Client: My target is the Staphylococcus signal transduction protein TRAP: MFITEVAFSTNKENEDRLYNKAKKNLAELNDNVKGLIDAEVWTKSKADEVEYVIVSKWQEKKDFQTWVARPEHVEEHKEMNKKIKSGESEPSPFKKVLKQYSVVEF

My starting nanobody is: QVQLVESGGGLVRPGGSLRLSCAASGSDGLLLLMGWYRQAPGKQRELVARIFLPGTTDYADSVKGRFTISRDNAKNAVYLQMNSLKPEDTAVYYCNAFFWFNEDSDYWGQGTQVTVSS

Co-folded model of the target and the binder:
Amino acid sequence: MFITEVAFSTNKENEDRLYNKAKKNLAELNDNVKGLIDAEVWTKSKADEVEYVIVSKWQEKKDFQTWVARPEHVEEHKEMNKKIKSGESEPSPFKKVLKQYSVVEF
Amino acid sequence: QVQLVESGGGLVRPGGSLRLSCAASGSDGLLLLMGWYRQAPGKQRELVARIFLPGTTDYADSVKGRFTISRDNAKNAVYLQMNSLKPEDTAVYYCNAFFWFNEDSDYWGQGTQVTVSS
């Protein structure tokens, strides 16, 4: 089994945007995703910062790699980057961290 | 900062072979996609071949059966083996790398010239 944590953080004034992003991302992790075992969202608040972590559990690392590298996802990000560079869209206010884990069997 | 280092271009006769290499460095992000684009004078840049993290490949119709893309995930490197080269393959070839979790996740090399001529 393989686990990913996709952590997003931002200042508190952007919390509603982050909440909606986490909700959307969790909805994409549904029963039709090959090799997905489970997904949930964790939250943590600090004085001036909020963090939402999308946690997903996979049968194999390759199932996660196939999902995250799916063409429609990659093209969506490339298109958004073009809009940001042209000034048509604002940069994301979110900091992102990916952590990846193999499950240890004792 | 991300750097893409390209190599392997040059001058070759029709029917010859070249191998392009590109290595990415300077990012802790997840390298989801690497590929090669080309641009001939007066034309738009076009996709030649791309390879996704799990190993799935995509080729332009004009190069299928002649070109092979591969990647080394440990080195963050991509390779393009170009066989049976034709004059119409003459272009500047650009390495492209897409990292997840970096701002401006899409990075380009400086280009390497490939010239196929008698």

How does it sit?

Consultant: All structures and binding outcomes here are computational estimates, not measurements. Numbering is sequential along each chain, not by an antibody scheme.

The nanobody covers a helical stretch of the target and neighbouring strands. In CDR1, L30 meets target L98, and L32 meets V68, A69 and V74. In CDR2, F52, L53 and P54 lie along target residues Q65 to V74. In CDR3, F98 rests against target V74, H77 and K78, while W100 and F101 reach L98. Binder R50 and D106 form salt bridges with E75 and K78, respectively.

Client: What does F98N/F101V do to the nanobody?

Consultant: It brings a large predicted loss. Both CDR3 rings disappear, and no reliable pose emerges. Lost hydrophobic packing is a plausible cause, but neither replacement can be singled out.

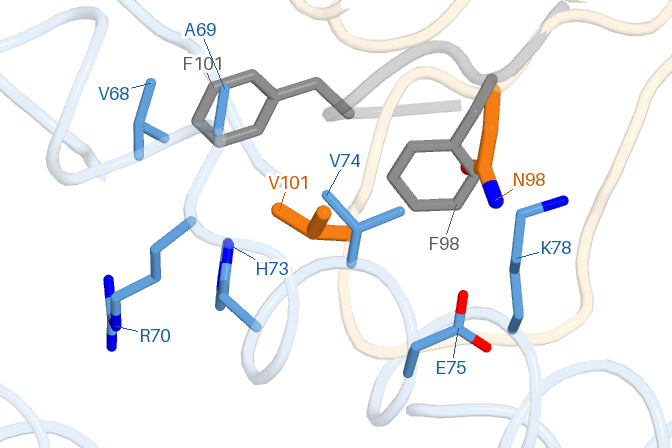
F98N/F101V is overlaid on the earlier pose near target V74 and K78, with old side chains gray, new ones orange and target residues blue. Dashes in these pictures mark polar contacts in a single prediction; the discussion ignores those that don't recur across predictions.

Client: And P54G/N102D?

Consultant: Predicted affinity is higher. Glycine only grazes target T66 and A69, where proline packed, while D102 in CDR3 hydrogen-bonds to the backbone of target K96; asparagine had no stable contact. Either the freer loop or the new bond could be responsible. This becomes the parent sequence.

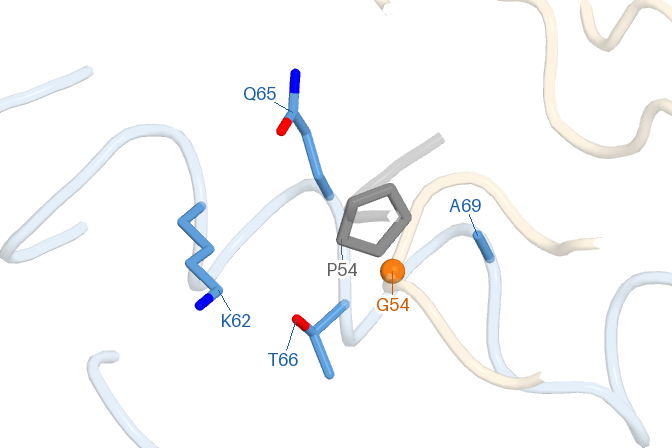
P54G is shown beside target Q65, T66 and A69.

Client: What about L32A/D102E?

Consultant: That is expected to hurt. Alanine keeps target A69 but no longer reaches V68 or V74. The longer glutamate lies against target K96 and V97 without aspartate's backbone bond. Either change could matter, and neither is kept.

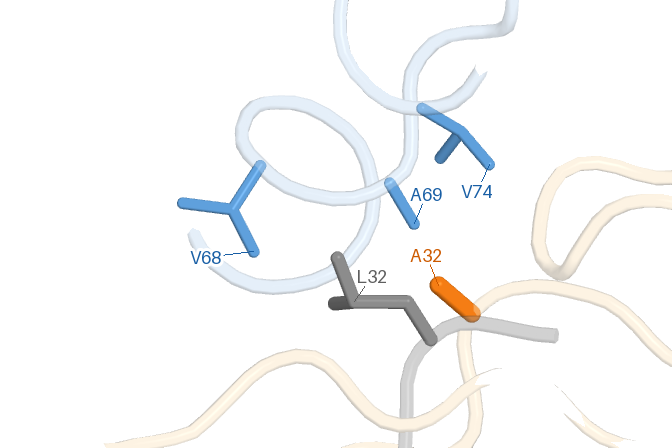
L32A is shown with target V68, A69 and V74.

Client: How does L30E fare?

Consultant: Predicted affinity is much lower. Glutamate still touches target L98 and hydrogen-bonds to Q100, but loses F64. The bond probably cannot repay the cost of placing a charge against a hydrophobic patch.

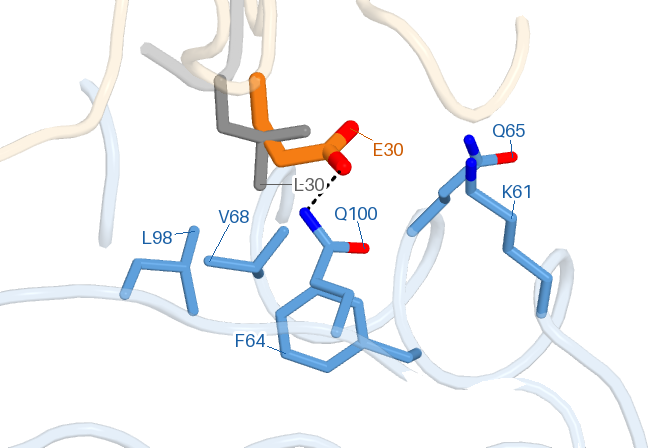
L30E is shown near target F64, L98 and Q100.

Client: What happens with F101G?

Consultant: It is predicted to be beneficial. The ring's packing on target L98 goes, but the backbone hydrogen bond to K96 survives, and binder D102 gains one to the L98 backbone. Glycine may let the loop settle closer to the strand. It joins the parent sequence.

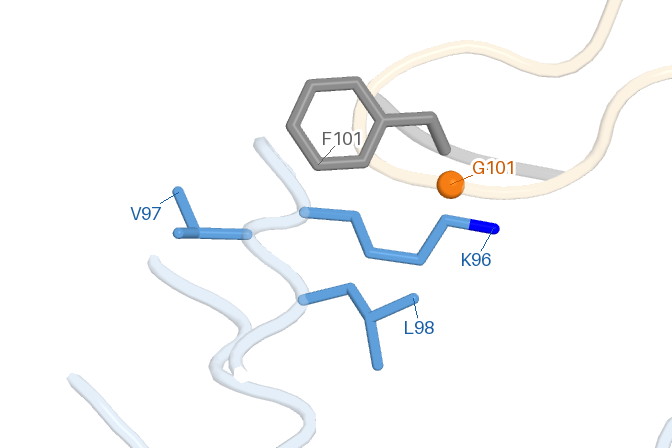
F101G is shown beside target K96, V97 and L98.

Client: And L33H?

Consultant: A predicted loss, so leucine stays. In the parent sequence this CDR1 residue packs against target V74 and K78, whereas histidine keeps only V74. Leucine presumably better suits the hydrocarbon stem of that lysine.

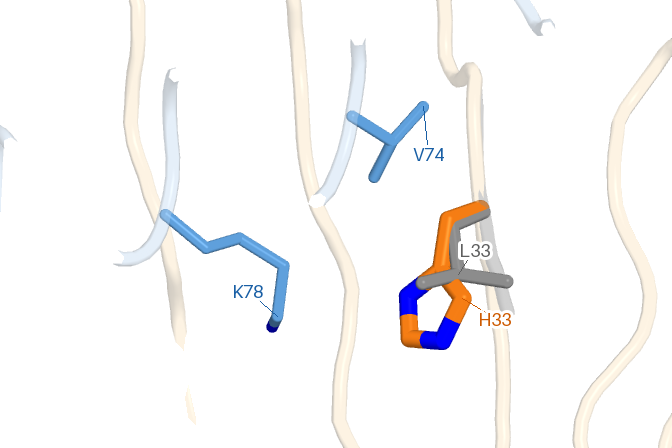
L33H is shown with target V74 and K78.

Client: What about G54Q/G101Y?

Consultant: The pair is expected to hurt badly. Glutamine adds packing and a hydrogen bond to the target A69 backbone. However, tyrosine merely brushes target K96, and the bonds from binder 101 and 102 to the strand's backbone vanish. That disruption may outweigh the new contacts, so both glycines remain.

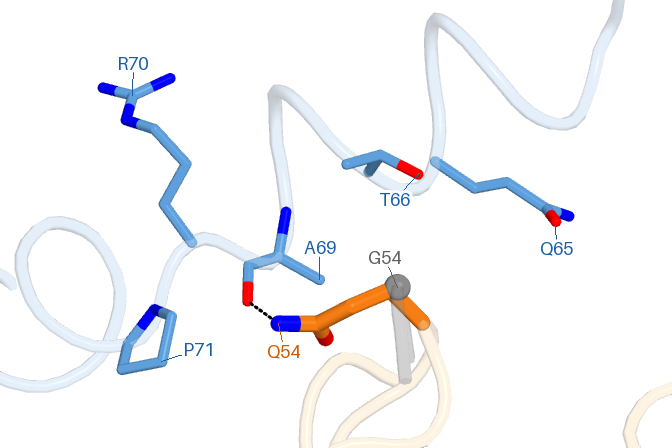
G54Q is shown near target T66, A69 and P71.

Client: How does L30I/L32V compare?

Consultant: It gives a predicted gain and is carried into the parent sequence. Isoleucine keeps target F64 while releasing L98 and Q100, and valine retains V68, A69 and V74. Elsewhere, binder L53 gains A69, F98 gains N81 and W100 gains F64. The beta-branched pair may let the other loops seat better.

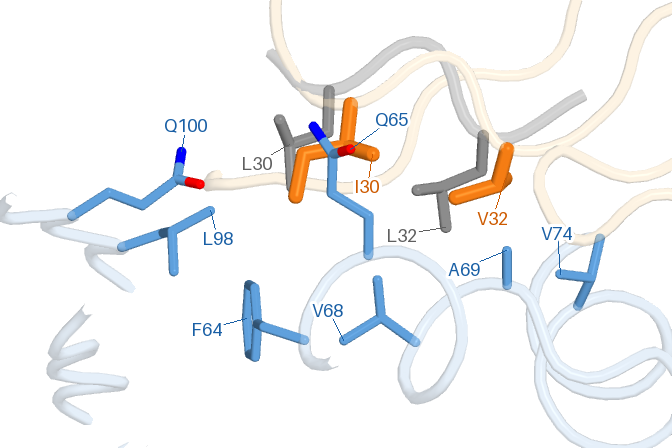
L30I/L32V is shown with target F64, V68, A69 and V74.

Client: And I30L/T56E?

Consultant: That is predicted to be neutral. Leucine meets target Q65 instead of F64, and glutamate in CDR2 rests on P71 as threonine did. Unless the effects cancel, either hydrophobic isomer serves at 30. The parent sequence stands.

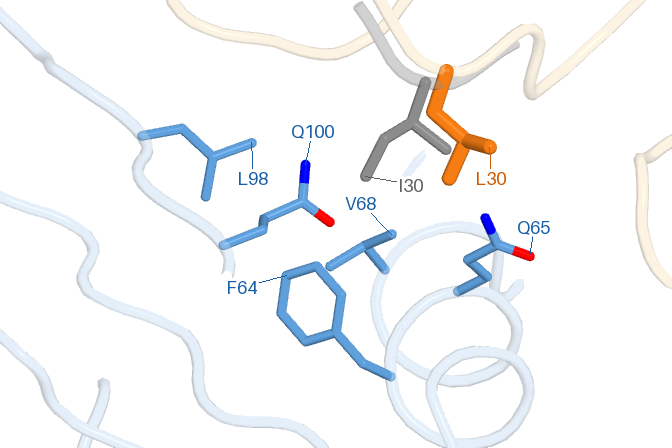
I30L is shown near target F64 and Q65.

Client: What does F52M/G54H do?

Consultant: Predicted affinity falls sharply. Methionine keeps target P71 but loses V74. Histidine also leans on P71, while binder T56 loses it. A missing ring or a crowded loop could each explain the result.

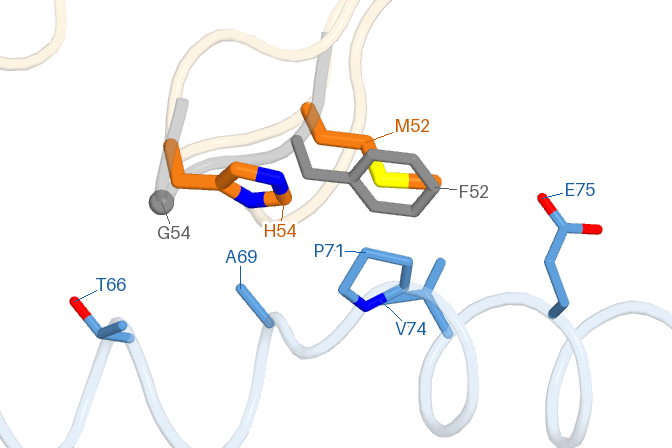
F52M/G54H is shown with target A69, P71 and V74.

Client: And T56I?

Consultant: Essentially no change is predicted, and threonine stays. Isoleucine touches target P71 just as threonine and glutamate do, suggesting that this contact is indifferent to polarity.

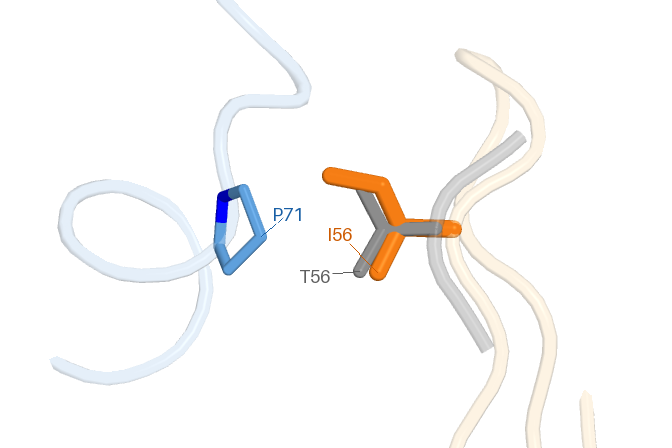
T56I is shown beside target P71.

Client: What about D104E?

Consultant: It is predicted to be deleterious. This CDR3 residue keeps its hydrogen bond to target H77 and adds a salt bridge with K96. However, binder N96 loses its bond to target K78, and binder F98 loses N81. The extra length may unsettle the loop.

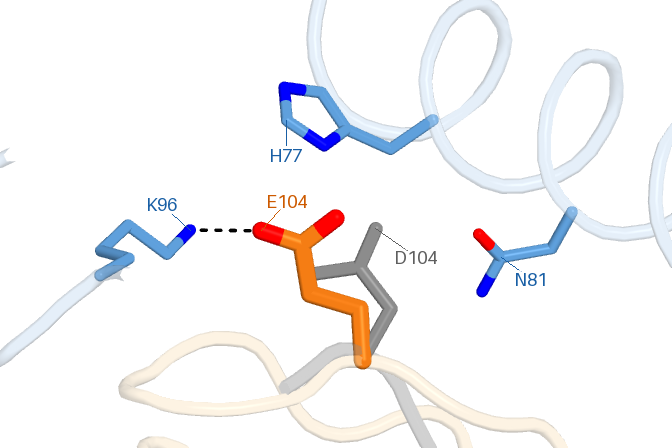
D104E is shown with target H77, N81 and K96.

Client: How does F98R fare?

Consultant: Expect it to hurt greatly: the prediction yields no dependable pose. Phenylalanine lies across target V74, H77, K78 and N81. Arginine likely fits that surface poorly and brings positive charge close to the lysine.

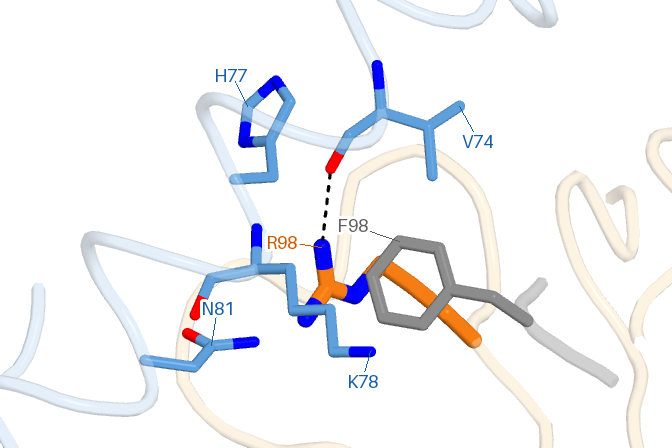
F98R is shown near target V74, H77, K78 and N81.

Client: And V32M/F98S?

Consultant: The predicted loss is large. Methionine keeps valine's partners, target V68, A69 and V74. Serine trades the ring's broad packing for a hydrogen bond to target K78, making it the likelier cause, though it is not isolated here.

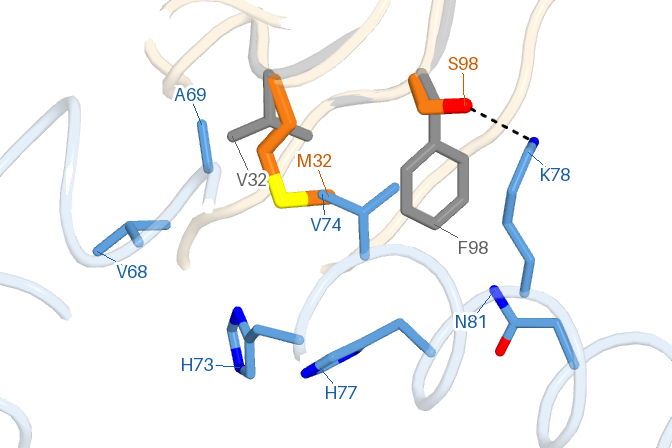
V32M/F98S is shown with target V68, A69, V74 and K78.

Client: What about F98V/D102Q?

Consultant: Predicted affinity is far lower. Valine hardly reaches target K78, and glutamine keeps V97 but loses the L98 backbone bond. Hydrophobicity without the ring's breadth may be insufficient at 98, although both replacements could contribute.

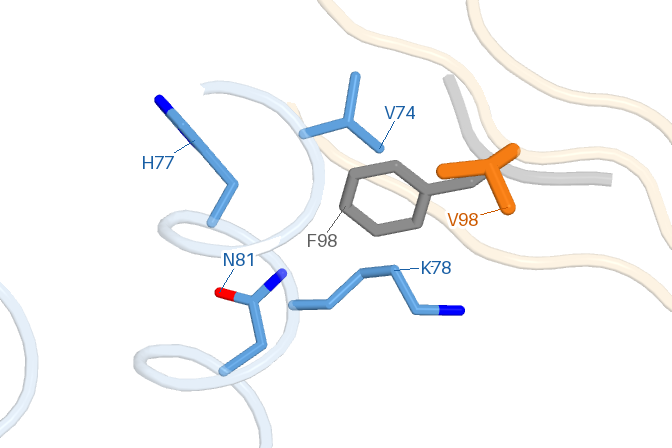
F98V is shown near target V74, H77, K78 and N81.

Client: And L33A/G54A?

Consultant: They are expected to hurt. A33 loses target K78 and only skims V74, while A54 settles against T66. As with histidine at 33, losing the lysine contact may be the cost, but the pair leaves that uncertain.

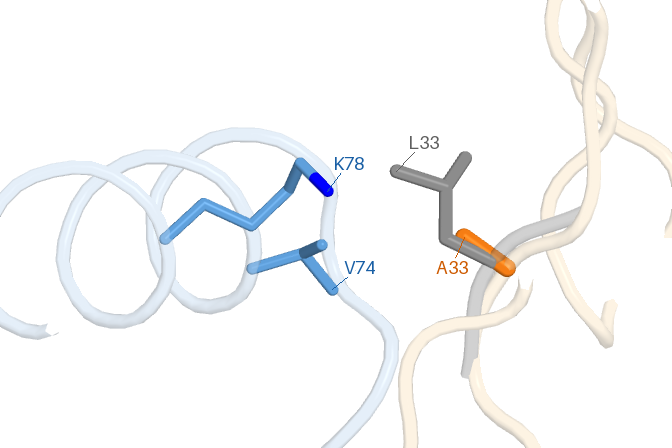
L33A is shown with target V74 and K78.

Client: What does L53G do?

Consultant: Predicted affinity is about the same. Glycine gives up target Q65 and nearly all contact with A69, so leucine's packing there apparently contributes little. The parent sequence is unchanged.

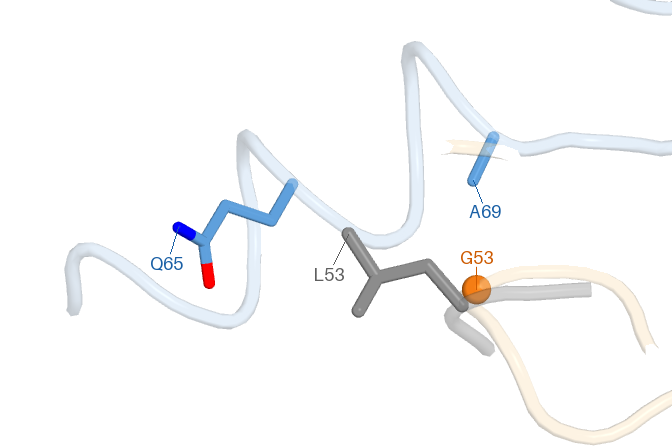
L53G is shown beside target Q65 and A69.

Client: And W100Q/D104W?

Consultant: A predicted loss. W100 spans target F64, V68, H73, H77 and L98, whereas glutamine keeps only V68. The new W104 covers part of that surface but misses F64 and L98, so it probably substitutes incompletely.

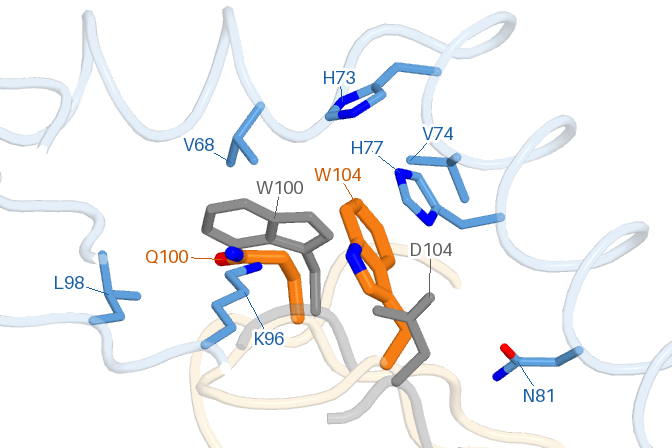
W100Q/D104W is shown with target V68, H73, H77 and L98.

Client: Which design is best overall?

Consultant: The one carrying L30I/L32V/P54G/F101G/N102D, with a confidently modelled interface and much higher predicted affinity than the start: QVQLVESGGGLVRPGGSLRLSCAASGSDGILVLMGWYRQAPGKQRELVARIFLGGTTDYADSVKGRFTISRDNAKNAVYLQMNSLKPEDTAVYYCNAFFWGDEDSDYWGQGTQVTVSS

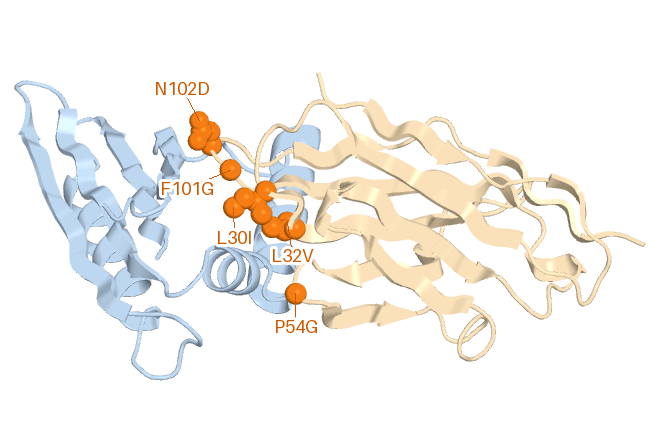
The final complex shows the target in pale blue and the binder in pale orange, with side chains that differ from the start as orange spheres.

Client: So what does this target want from a binder?

Consultant: The predictions favor hydrophobic coverage of its helical face. On the binder, that means phenylalanine at 98 against target V74, H77 and K78, leucine at 33, and an aliphatic residue at 30 near target F64. Designs that change several positions also point, less firmly, to V32, F52 and W100.

Along the target's strand, they favor glycine at binder 101 and aspartate at 102, bonding to the backbone of K96 and L98. Aspartate is preferred to glutamate at 104. Glycine at 54 appears favored, though it never changes alone, while 53 and 56 look tolerant. The salt bridges from binder R50 and D106 are present in the final design but untested.

The predictions argue against charge at 30, losing the ring at 98, bulk at 101, and trading broad packing for an extra polar contact.